# Mutations at the interface of a nanobody and L-arabinolactonase

The surface covered on Microbacterium L-arabinolactonase consisted largely of loops, with several strand residues among them. It combined a proline-rich stretch, exposed backbone, scattered charges and a site where hydrophobic side chains adjoined an aspartate. The binder was a 122-residue nanobody (VHH).

Target sequence: MIDGAVLRLDPVHDAAPSIVRIGPWAAALRPRAGGGWVIAVKDGFVLADADLRLEREIRAFDDSRLRMNDGACATDGSFLCGTAGPGAVGYLFRLDPSGAVSVLADGISISNGLVADPLSEAMFYVDTATRRIDRLRLVGGVLAEREPFADLSTSEGLPDGIAADADGGVWVAMWGAGEVIRIGPDGRQDARIELPTPHVSACAFGGAQLEDLYITTSQQDLPRRDASAGALFRAQPGVRGVPTLPFEG

Starting nanobody: QVQLQESGGGLVQAGGSLRLSCAASGTDIVGRYLGWYRQAPGKEREFVATILSKRFTNYADSVKGRFTISRDNAKNTVYLQMNSLKPEDTAVYYCAVRRNYYYSYFDDYDYWGQGTQVTVSS

This is the structural model for those sequences.
């Protein structure tokens, strides 16, 4: 994110990652249905081809206090991404397949984990400052409801990236706690994966059967570096993920 | 405004115990390193203990096995349990909420309490 780099790793055929720099910030990335990538950058979005060559730039806002943070695609084919900034002055944006930008919500502090619920038309959403998971419902490209799904205020650490599993669970990266927790369909924690380093940032299902959970970690702000900080971990949590939704533009 | 309020200091005999508390207001302590530091008269402030979360703690060698740092996120409070106290533990003890901001674009500072005196008599 901070270096504006996208790392590309093929775990099957290529041990060495490739690095592409696309600007000062690279916040979130998702596949396009026709090939290529949609990328949230500091102040908007970029559409790129499969080789990460820039095809189109779309500005979402003009506010130096804010930057794009985490995002994911919705079932309507749009790409959602929210901002991070000081206090609750940010937004959750929607990029539709035509390239039009709209505001879904304001009052956002640190927009983070976002994933479609495979068992409904809702999305799970984390603003880290709230220390909860919300369920969002979009109707006609507009936010119709935002309701609490899980309260994480007594949990260790801060909620960051999330992933959905096929059974309706939500896996949550817990920054500072050194764990990924599972929130079941009832909104309660029912599993965890411990990691040897505290700053767990994101998780995503992968592998041919979506049986692997890939977990990212950070070296940021550690008082002493350890050998595991910044490593990519893999777990087999005993459930399958769901395919990543593409951007339909 | 951020405020840190230490309590629990006092006079204790060697071999005794004290529990220090530090209540924070004006900031959320979750995801930050919390720490205890101490300063004896005529000496520099020294590290005692830090906690990020239950599994991620660190201690100065001089207090390992005798002191335990803990936190209560619901009360926004950090604790230092001090057992088997020695006269050389005599100092003003300070709590700190260290900068560990989630992303580098926030203004975020180390915050320090006013200190609480611990005196261990022989």
């Amino acid at each position: 994110m901070i270096d504006g780099a996208v790392l590309r790793l093929d775990p099957v055929h290529d041990a060495a990652p490739s690095i592409v720099r696309i600007g000062p910030w690279a916040a979130a990335l998702r596949p396009r249905a026709g090939g290529g990538w949609v990328i949230a950058v500091k102040d908007g979005f970029v559409l790129a081809d499969a080789d990460l060559r820039l095809e189109r730039e779309i500005r979402a806002f003009d506010d130096s206090r804010l930057r794009m943070n985490d995002g994911a695609c919705a079932t309507d084919g749009s790409f959602l991404c929210g901002t991070a900034g000081p206090g609750a002055v940010g937004y959750l944006f929607r990029l539709d397949p035509s390239g039009a930008v709209s505001v879904l919500a304001d009052g956002i502090s640190i927009s983070n984990g976002l994933v479609a619920d495979p068992l409904s038309e809702a999305m799970f959403y984390v603003d880290t400052a709230t220390r909860r998971i919300d369920r969002l419902r979009l109707v006609g490209g507009v936010l119709a409801e935002r309701e609490p799904f899980a309260d994480l205020s007594t949990s260790e650490g801060l909620p960051d990236g999330i992933a959905a599993d096929a059974d309706g669970g939500v896996w949550v990266a817990m920054w500072g706690a050194g764990e990924v927790i599972r929130i079941g369909p009832d909104g309660r924690q029912d599993a965890r994966i411990e990691l040897p380093t505290p700053h767990v940032s994101a998780c995503a299902f992968g592998g041919a059967q979506l049986e692997d959970l890939y977990i990212t970690t950070s070296q940021q702000d550690l008082p002493r570096r350890d050998a595991s900080a910044g490593a990519l971990f893999r777990a087999q949590p005993g459930v399958r993920g769901v395919p990543t939704l593409p951007f339909e533009g | 405004q951020v405020q840190l309020q230490e309590s629990g200091g006092g006079l204790v005999q060697a071999g005794g115990s004290l529990r220090l508390s530090c209540a924070a207001s004006g900031t959320d302590i979750v995801g930050r390193y919390l720490g205890w530091y101490r300063q004896a008269p005529g000496k520099e402030r020294e590290f005692v203990a830090t906690i990020l979360s239950k599994r991620f703690t660190n201690y100065a060698d001089s207090v390992k096995g005798r002191f335990t740092i803990s936190r209560d996120n619901a009360k926004n409070t950090v604790y230092l349990q001090m057992n088997s106290l020695k006269p050389e533990d005599t100092a003003v003890y300070y709590c700190a909420v260290r900068r560990n901001y989630y992303y580098s674009y926030f203004d975020d500072y180390d915050y320090w309490g006013q200190g609480t005196q611990v005196t261990v008599s022989s």

All structures and outcomes were computed predictions, not measurements. Residues are numbered sequentially along each chain, without an antibody numbering scheme. Every mutation was made in the binder, and each trial was compared with the incumbent, the best design up to that point.

## CDR2 and the proline-rich stretch

Trial 1 introduced L52I/F56Q/Y105F. In CDR2, Leu52 lay against target Gly176, Pro198 and His199, while Phe56 covered Ala177, Gly178 and Pro196 to Pro198. Tyr105 in CDR3 touched target Arg67 and Ala84. Predicted affinity fell sharply, and the starting design was kept. The variant could not be placed reliably on the target. Replacing a ring that lay over prolines with a polar amide was the most drastic change and a plausible cause.

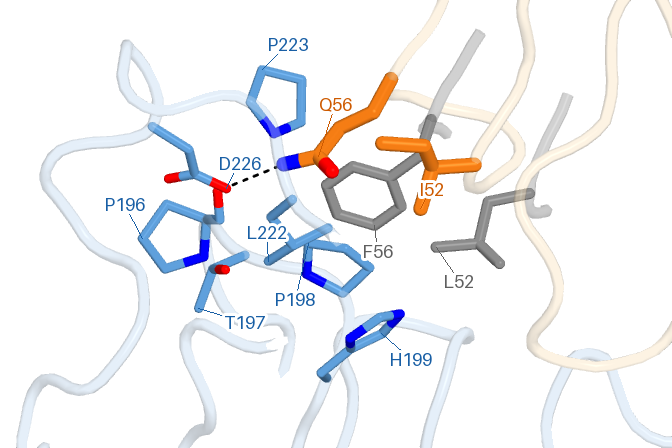
F56Q and L52I near target Pro196, Thr197, Pro198 and His199, with old side chains in gray, new ones in orange and target residues in blue. Dashes in these pictures mark polar contacts in a single prediction; the text follows the consensus of the predictions, so the two can differ.

Trial 2 tested N58D, at a CDR2 position that had no consistent contact with the target. It was predicted to strengthen binding and was carried forward. Asp58 formed a salt bridge with target Arg224, probably the source of the gain, since aspartate adds charge with little change in shape. Elsewhere, binder Tyr33 gained a hydrogen bond to target His199, and binder Lys54 a salt bridge with Glu156.

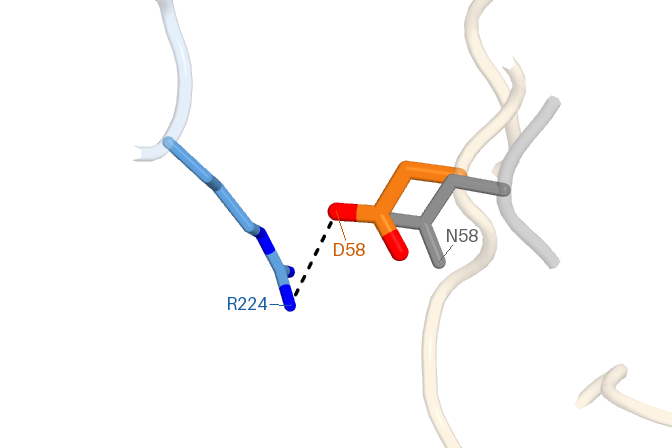
N58D beside target Arg224.

## CDR3 and the site around target Asp160

Trial 3 combined F56T/Y102A. Phe56 covered the proline-rich stretch, while Tyr102 in CDR3 nestled against target Thr128, Leu158 and Trp175 and hydrogen-bonded to Asn112 and Asp160. The variant came out far behind in the prediction and was dropped. No dependable complex was obtained. Each mutation removed a well-engaged aromatic ring, so either could have been responsible.

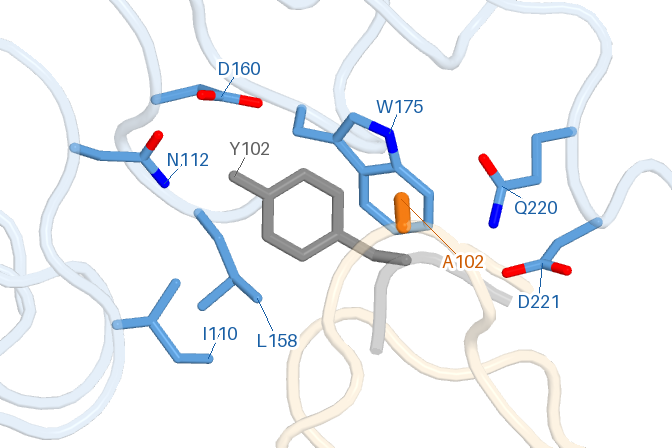
Y102A among target Asn112, Leu158, Asp160 and Trp175.

Trial 4 made Y33L/Y59W/Y102N. Tyr33 in CDR1 touched target His199 and Pro223, Tyr59 in CDR2 had no lasting contact, and Tyr102 occupied the Asp160 site. The variant was predicted to bind more weakly and was not kept. Leu33 retained only Pro223, and Trp59 remained unengaged. Asn102 touched Trp175 and made a backbone hydrogen bond to Asp221, but lost the bonds to Asn112 and Asp160. Asparagine was probably too short to replace tyrosine there, although the loss of the His199 contact may also have mattered.

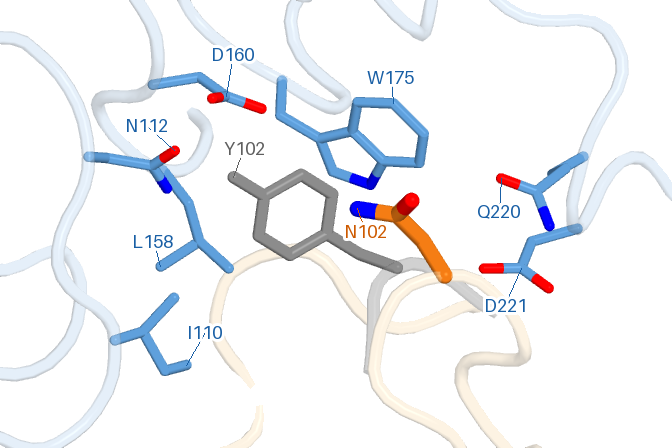
Y102N near target Asn112, Asp160, Trp175 and Asp221.

## Contacts across the three binder loops

Trial 5 introduced G31K/R55K/F56K. Gly31 in CDR1 only grazed target Leu158 and Trp175. Arg55 in CDR2 lay along Glu194 and hydrogen-bonded to the backbone of Ala177, Gly178 and Leu195, next to the patch covered by Phe56. The set was predicted to be severely damaging and was discarded. The model gave no trustworthy arrangement. Lysine lacks both the branched hydrogen-bonding group of arginine and the flat face of phenylalanine, and it might also have crowded position 31.

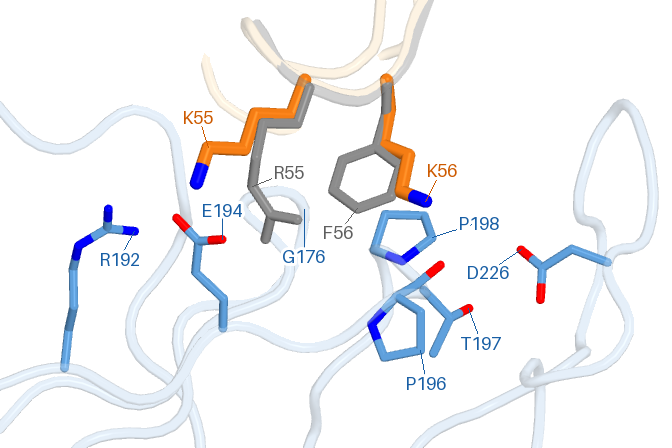
F56K and R55K near target Glu194 and Pro196 to Pro198, with the variant superimposed on the earlier design's pose.

Trial 6 examined Y33R/Y105M/F106I. Tyr33 contacted target His199 and Pro223. In the incumbent's CDR3, Tyr105 touched target Trp25, and Phe106 rested on Ala84, Gly85 and Pro86. Predicted affinity was essentially unchanged, and the incumbent stayed. Arg33 hydrogen-bonded to the Asp221 backbone, Met105 met Arg67 and Gly85, and Ile106 just brushed Pro86. These positions appeared adaptable, although gains and losses could have cancelled.

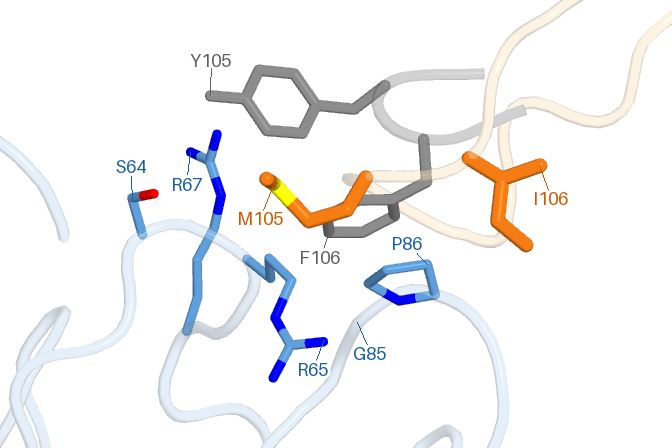
Y105M and F106I near target Arg67, Gly85 and Pro86, with the old binder superimposed on the new pose.

Trial 7 paired V30H/R55M. Val30 in CDR1 sat against target Arg131 and Leu158, and Arg55 held its network of bonds to the target backbone. The pair was predicted to weaken binding and was set aside. His30 hydrogen-bonded to Arg131 and the Ser155 backbone, but Met55 had no persistent contact. A methionine side chain cannot donate hydrogen bonds, and the lost network probably outweighed anything histidine added.

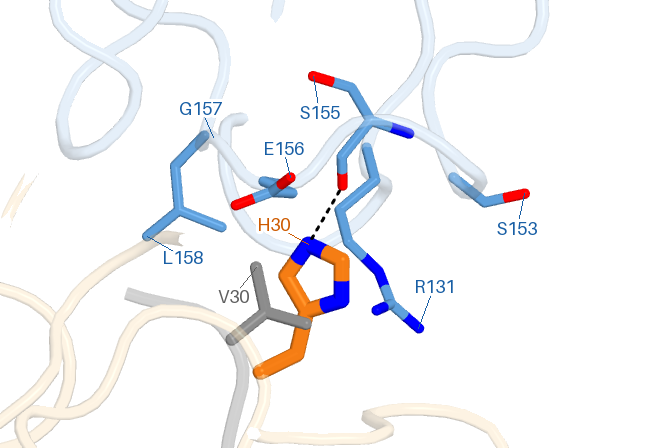
V30H near target Arg131, Ser155 and Leu158.

Trial 8 made Y33W/L52Q/R55G. Tyr33 engaged target His199 and Pro223, Leu52 touched Gly176 and Pro198, and Arg55 bonded to the nearby backbone. Predicted affinity dropped steeply, leaving the incumbent in place. The binder's position could not be established. Removing the arginine side chain was a likely contributor, as in trials 5 and 7, but the other mutations were not separated from it.

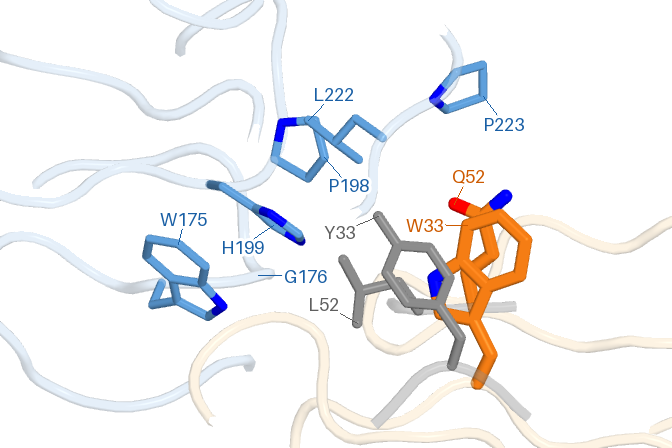
Y33W and L52Q near target Gly176, Pro198, His199 and Pro223.

## The patches around target Pro86 and Pro198

Trial 9 tested F106L alone, replacing the ring that rested on target Ala84, Gly85 and Pro86. It was predicted to be tolerated, without advantage, and was not adopted. Leu106 kept the Gly85 and Pro86 contacts, suggesting that this patch did not require an aromatic side chain.

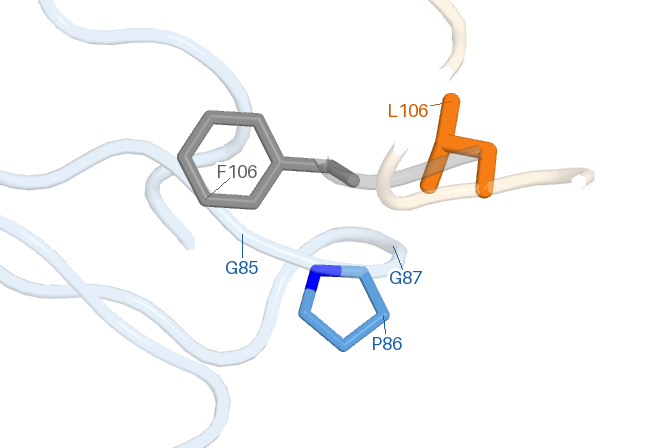
F106L beside target Gly85, Pro86 and Gly87, with the old binder superimposed on the new pose.

Trial 10 introduced F56Y/F106W, enlarging the rings over the target's Pro198 and Pro86 patches, respectively. The variant was predicted to bind much more weakly and was rejected. Tyr56 hydrogen-bonded to the Leu195 backbone but lost Ala177 and Pro196. Trp106 kept the old contacts and added Arg67 and a hydrogen bond to the Arg65 backbone. The contacts did not explain so large a decline, though a poor fit of either bulkier group was possible.

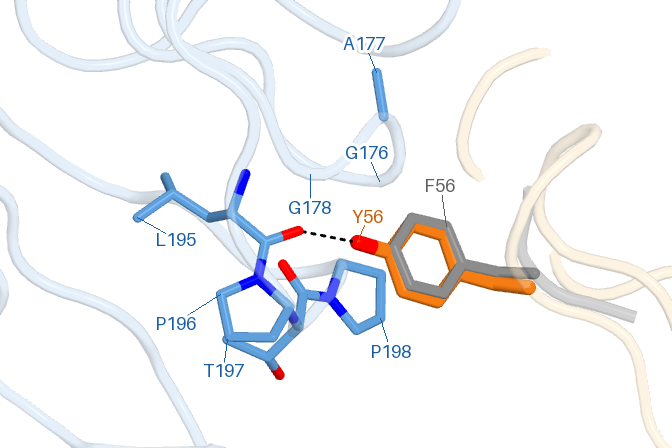
F56Y near target Ala177, Gly178 and Leu195 to Pro198.

Trial 11 tested L52E, where leucine touched target Gly176 and Pro198. The variant came out level in the prediction, so the incumbent was retained. Glu52 kept Gly176 and exchanged Pro198 for a hydrogen bond to His199, while binder Lys54 lost its salt bridge with Glu156. The new polar contact may have just offset these losses.

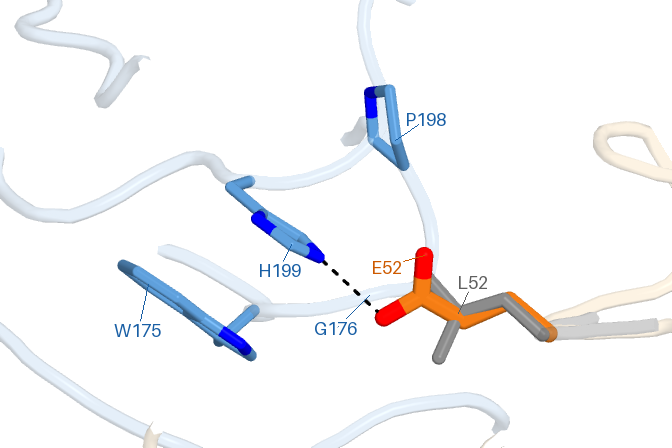
L52E among target Trp175, Gly176, Pro198 and His199.

Trial 12 combined D28I/L52I/Y105F. Asp28 in CDR1 had only marginal contact with target Arg131, Leu52 touched Gly176 and Pro198, and Tyr105 touched Trp25. The combination was predicted to be advantageous and became the incumbent. Ile28 remained peripheral, Ile52 added His199, and Phe105 moved onto Ala84 and Gly85, while binder Tyr33 traded His199 for Leu222. Better nonpolar packing may have helped, but no single mutation could be credited. L52I and Y105F had also appeared in trial 1, which pointed to F56Q as the likely liability there.

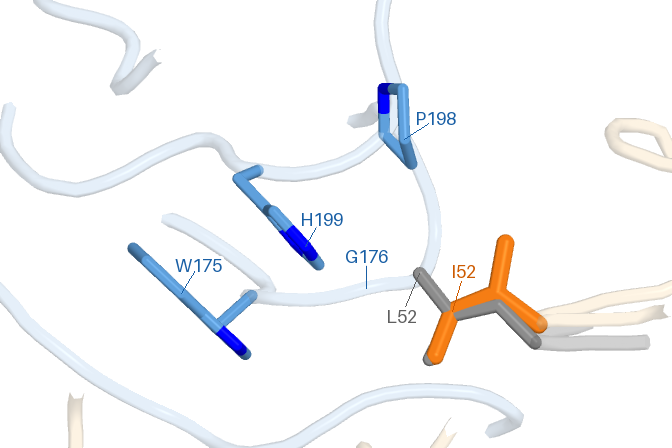
L52I among target Trp175, Gly176, Pro198 and His199.

Trial 13 made F56N/Y101L. Phe56 covered the proline-rich stretch, and Tyr101 in CDR3 lay against target Asp221 and bonded to it through its own backbone. Predicted affinity fell heavily, and neither mutation was kept. Leu101 preserved both interactions. Asn56 hydrogen-bonded to the Ala177 backbone but otherwise retained only Pro198, and binder Arg55 lost its bond to Leu195. The reduced coverage at position 56 was the more likely cause.

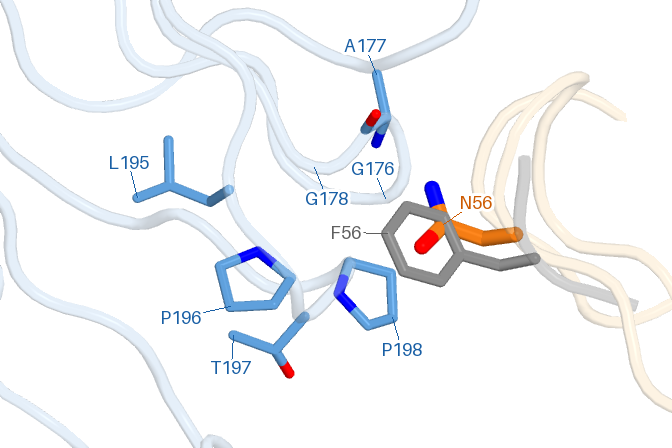
F56N near target Ala177, Gly178 and Pro196 to Pro198.

## CDR2 and target Glu156

Trial 14 introduced K54R/T57P in CDR2. Lys54 lay against target Glu156, forming a salt bridge and a backbone hydrogen bond, whereas Thr57 had no regular contact. The pair was predicted to strengthen binding greatly and was carried forward. Arg54 kept the same interactions, and Pro57 did not engage the target. Binder Tyr33 regained His199, and binder Tyr103 reached Asp160. Contacts at the mutated positions did not account for the gain. Arginine may have paired better with the glutamate, or proline may have stiffened the loop.

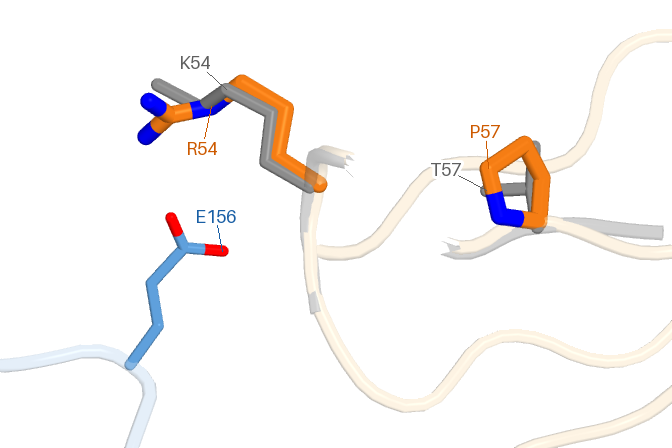
K54R and T57P, shown with target Glu156.

## The resulting interface

The best design overall came from trial 14 and carried D28I/L52I/K54R/T57P/N58D/Y105F. It was predicted to bind far more tightly than the starting nanobody.

Final nanobody: QVQLQESGGGLVQAGGSLRLSCAASGTIIVGRYLGWYRQAPGKEREFVATIISRRFPDYADSVKGRFTISRDNAKNTVYLQMNSLKPEDTAVYYCAVRRNYYYSFFDDYDYWGQGTQVTVSS

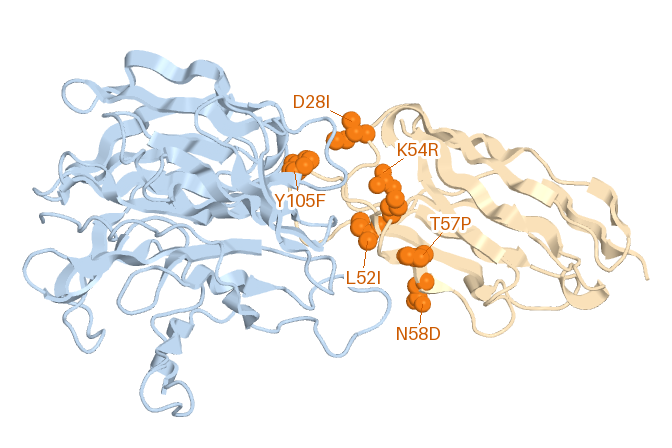
The whole final complex, with the target in pale blue, the binder in pale orange and side chains that differ from the start as orange spheres.

The predictions favored a CDR2 with phenylalanine at position 56 over target Pro196 to Pro198, and arginine at 55 bonding to the backbone of Ala177, Gly178 and Leu195. Every variant that replaced either residue fell behind, even with tyrosine at 56, although each also carried other mutations. Complementary charges were favored on either side, with binder Asp58 facing target Arg224 and binder Arg54, introduced together with Pro57, facing Glu156.

In CDR3, the predictions favored tyrosine at the site formed by target Leu158, Asp160 and Trp175. In the final model, binder Tyr102 and Tyr103 both hydrogen-bonded to Asp160, with Tyr103 making the broader contact and binder Phe105 now lying on Ile110, Thr128 and Ala129. Binder positions 33, 52, 105 and 106 accepted some variation, with Ile52 and Phe105 part of a favored combination. The changes to avoid, on these predictions, were shrinking Tyr102, replacing Arg55, and giving up Phe56 for a more polar side chain, even one that added a hydrogen bond.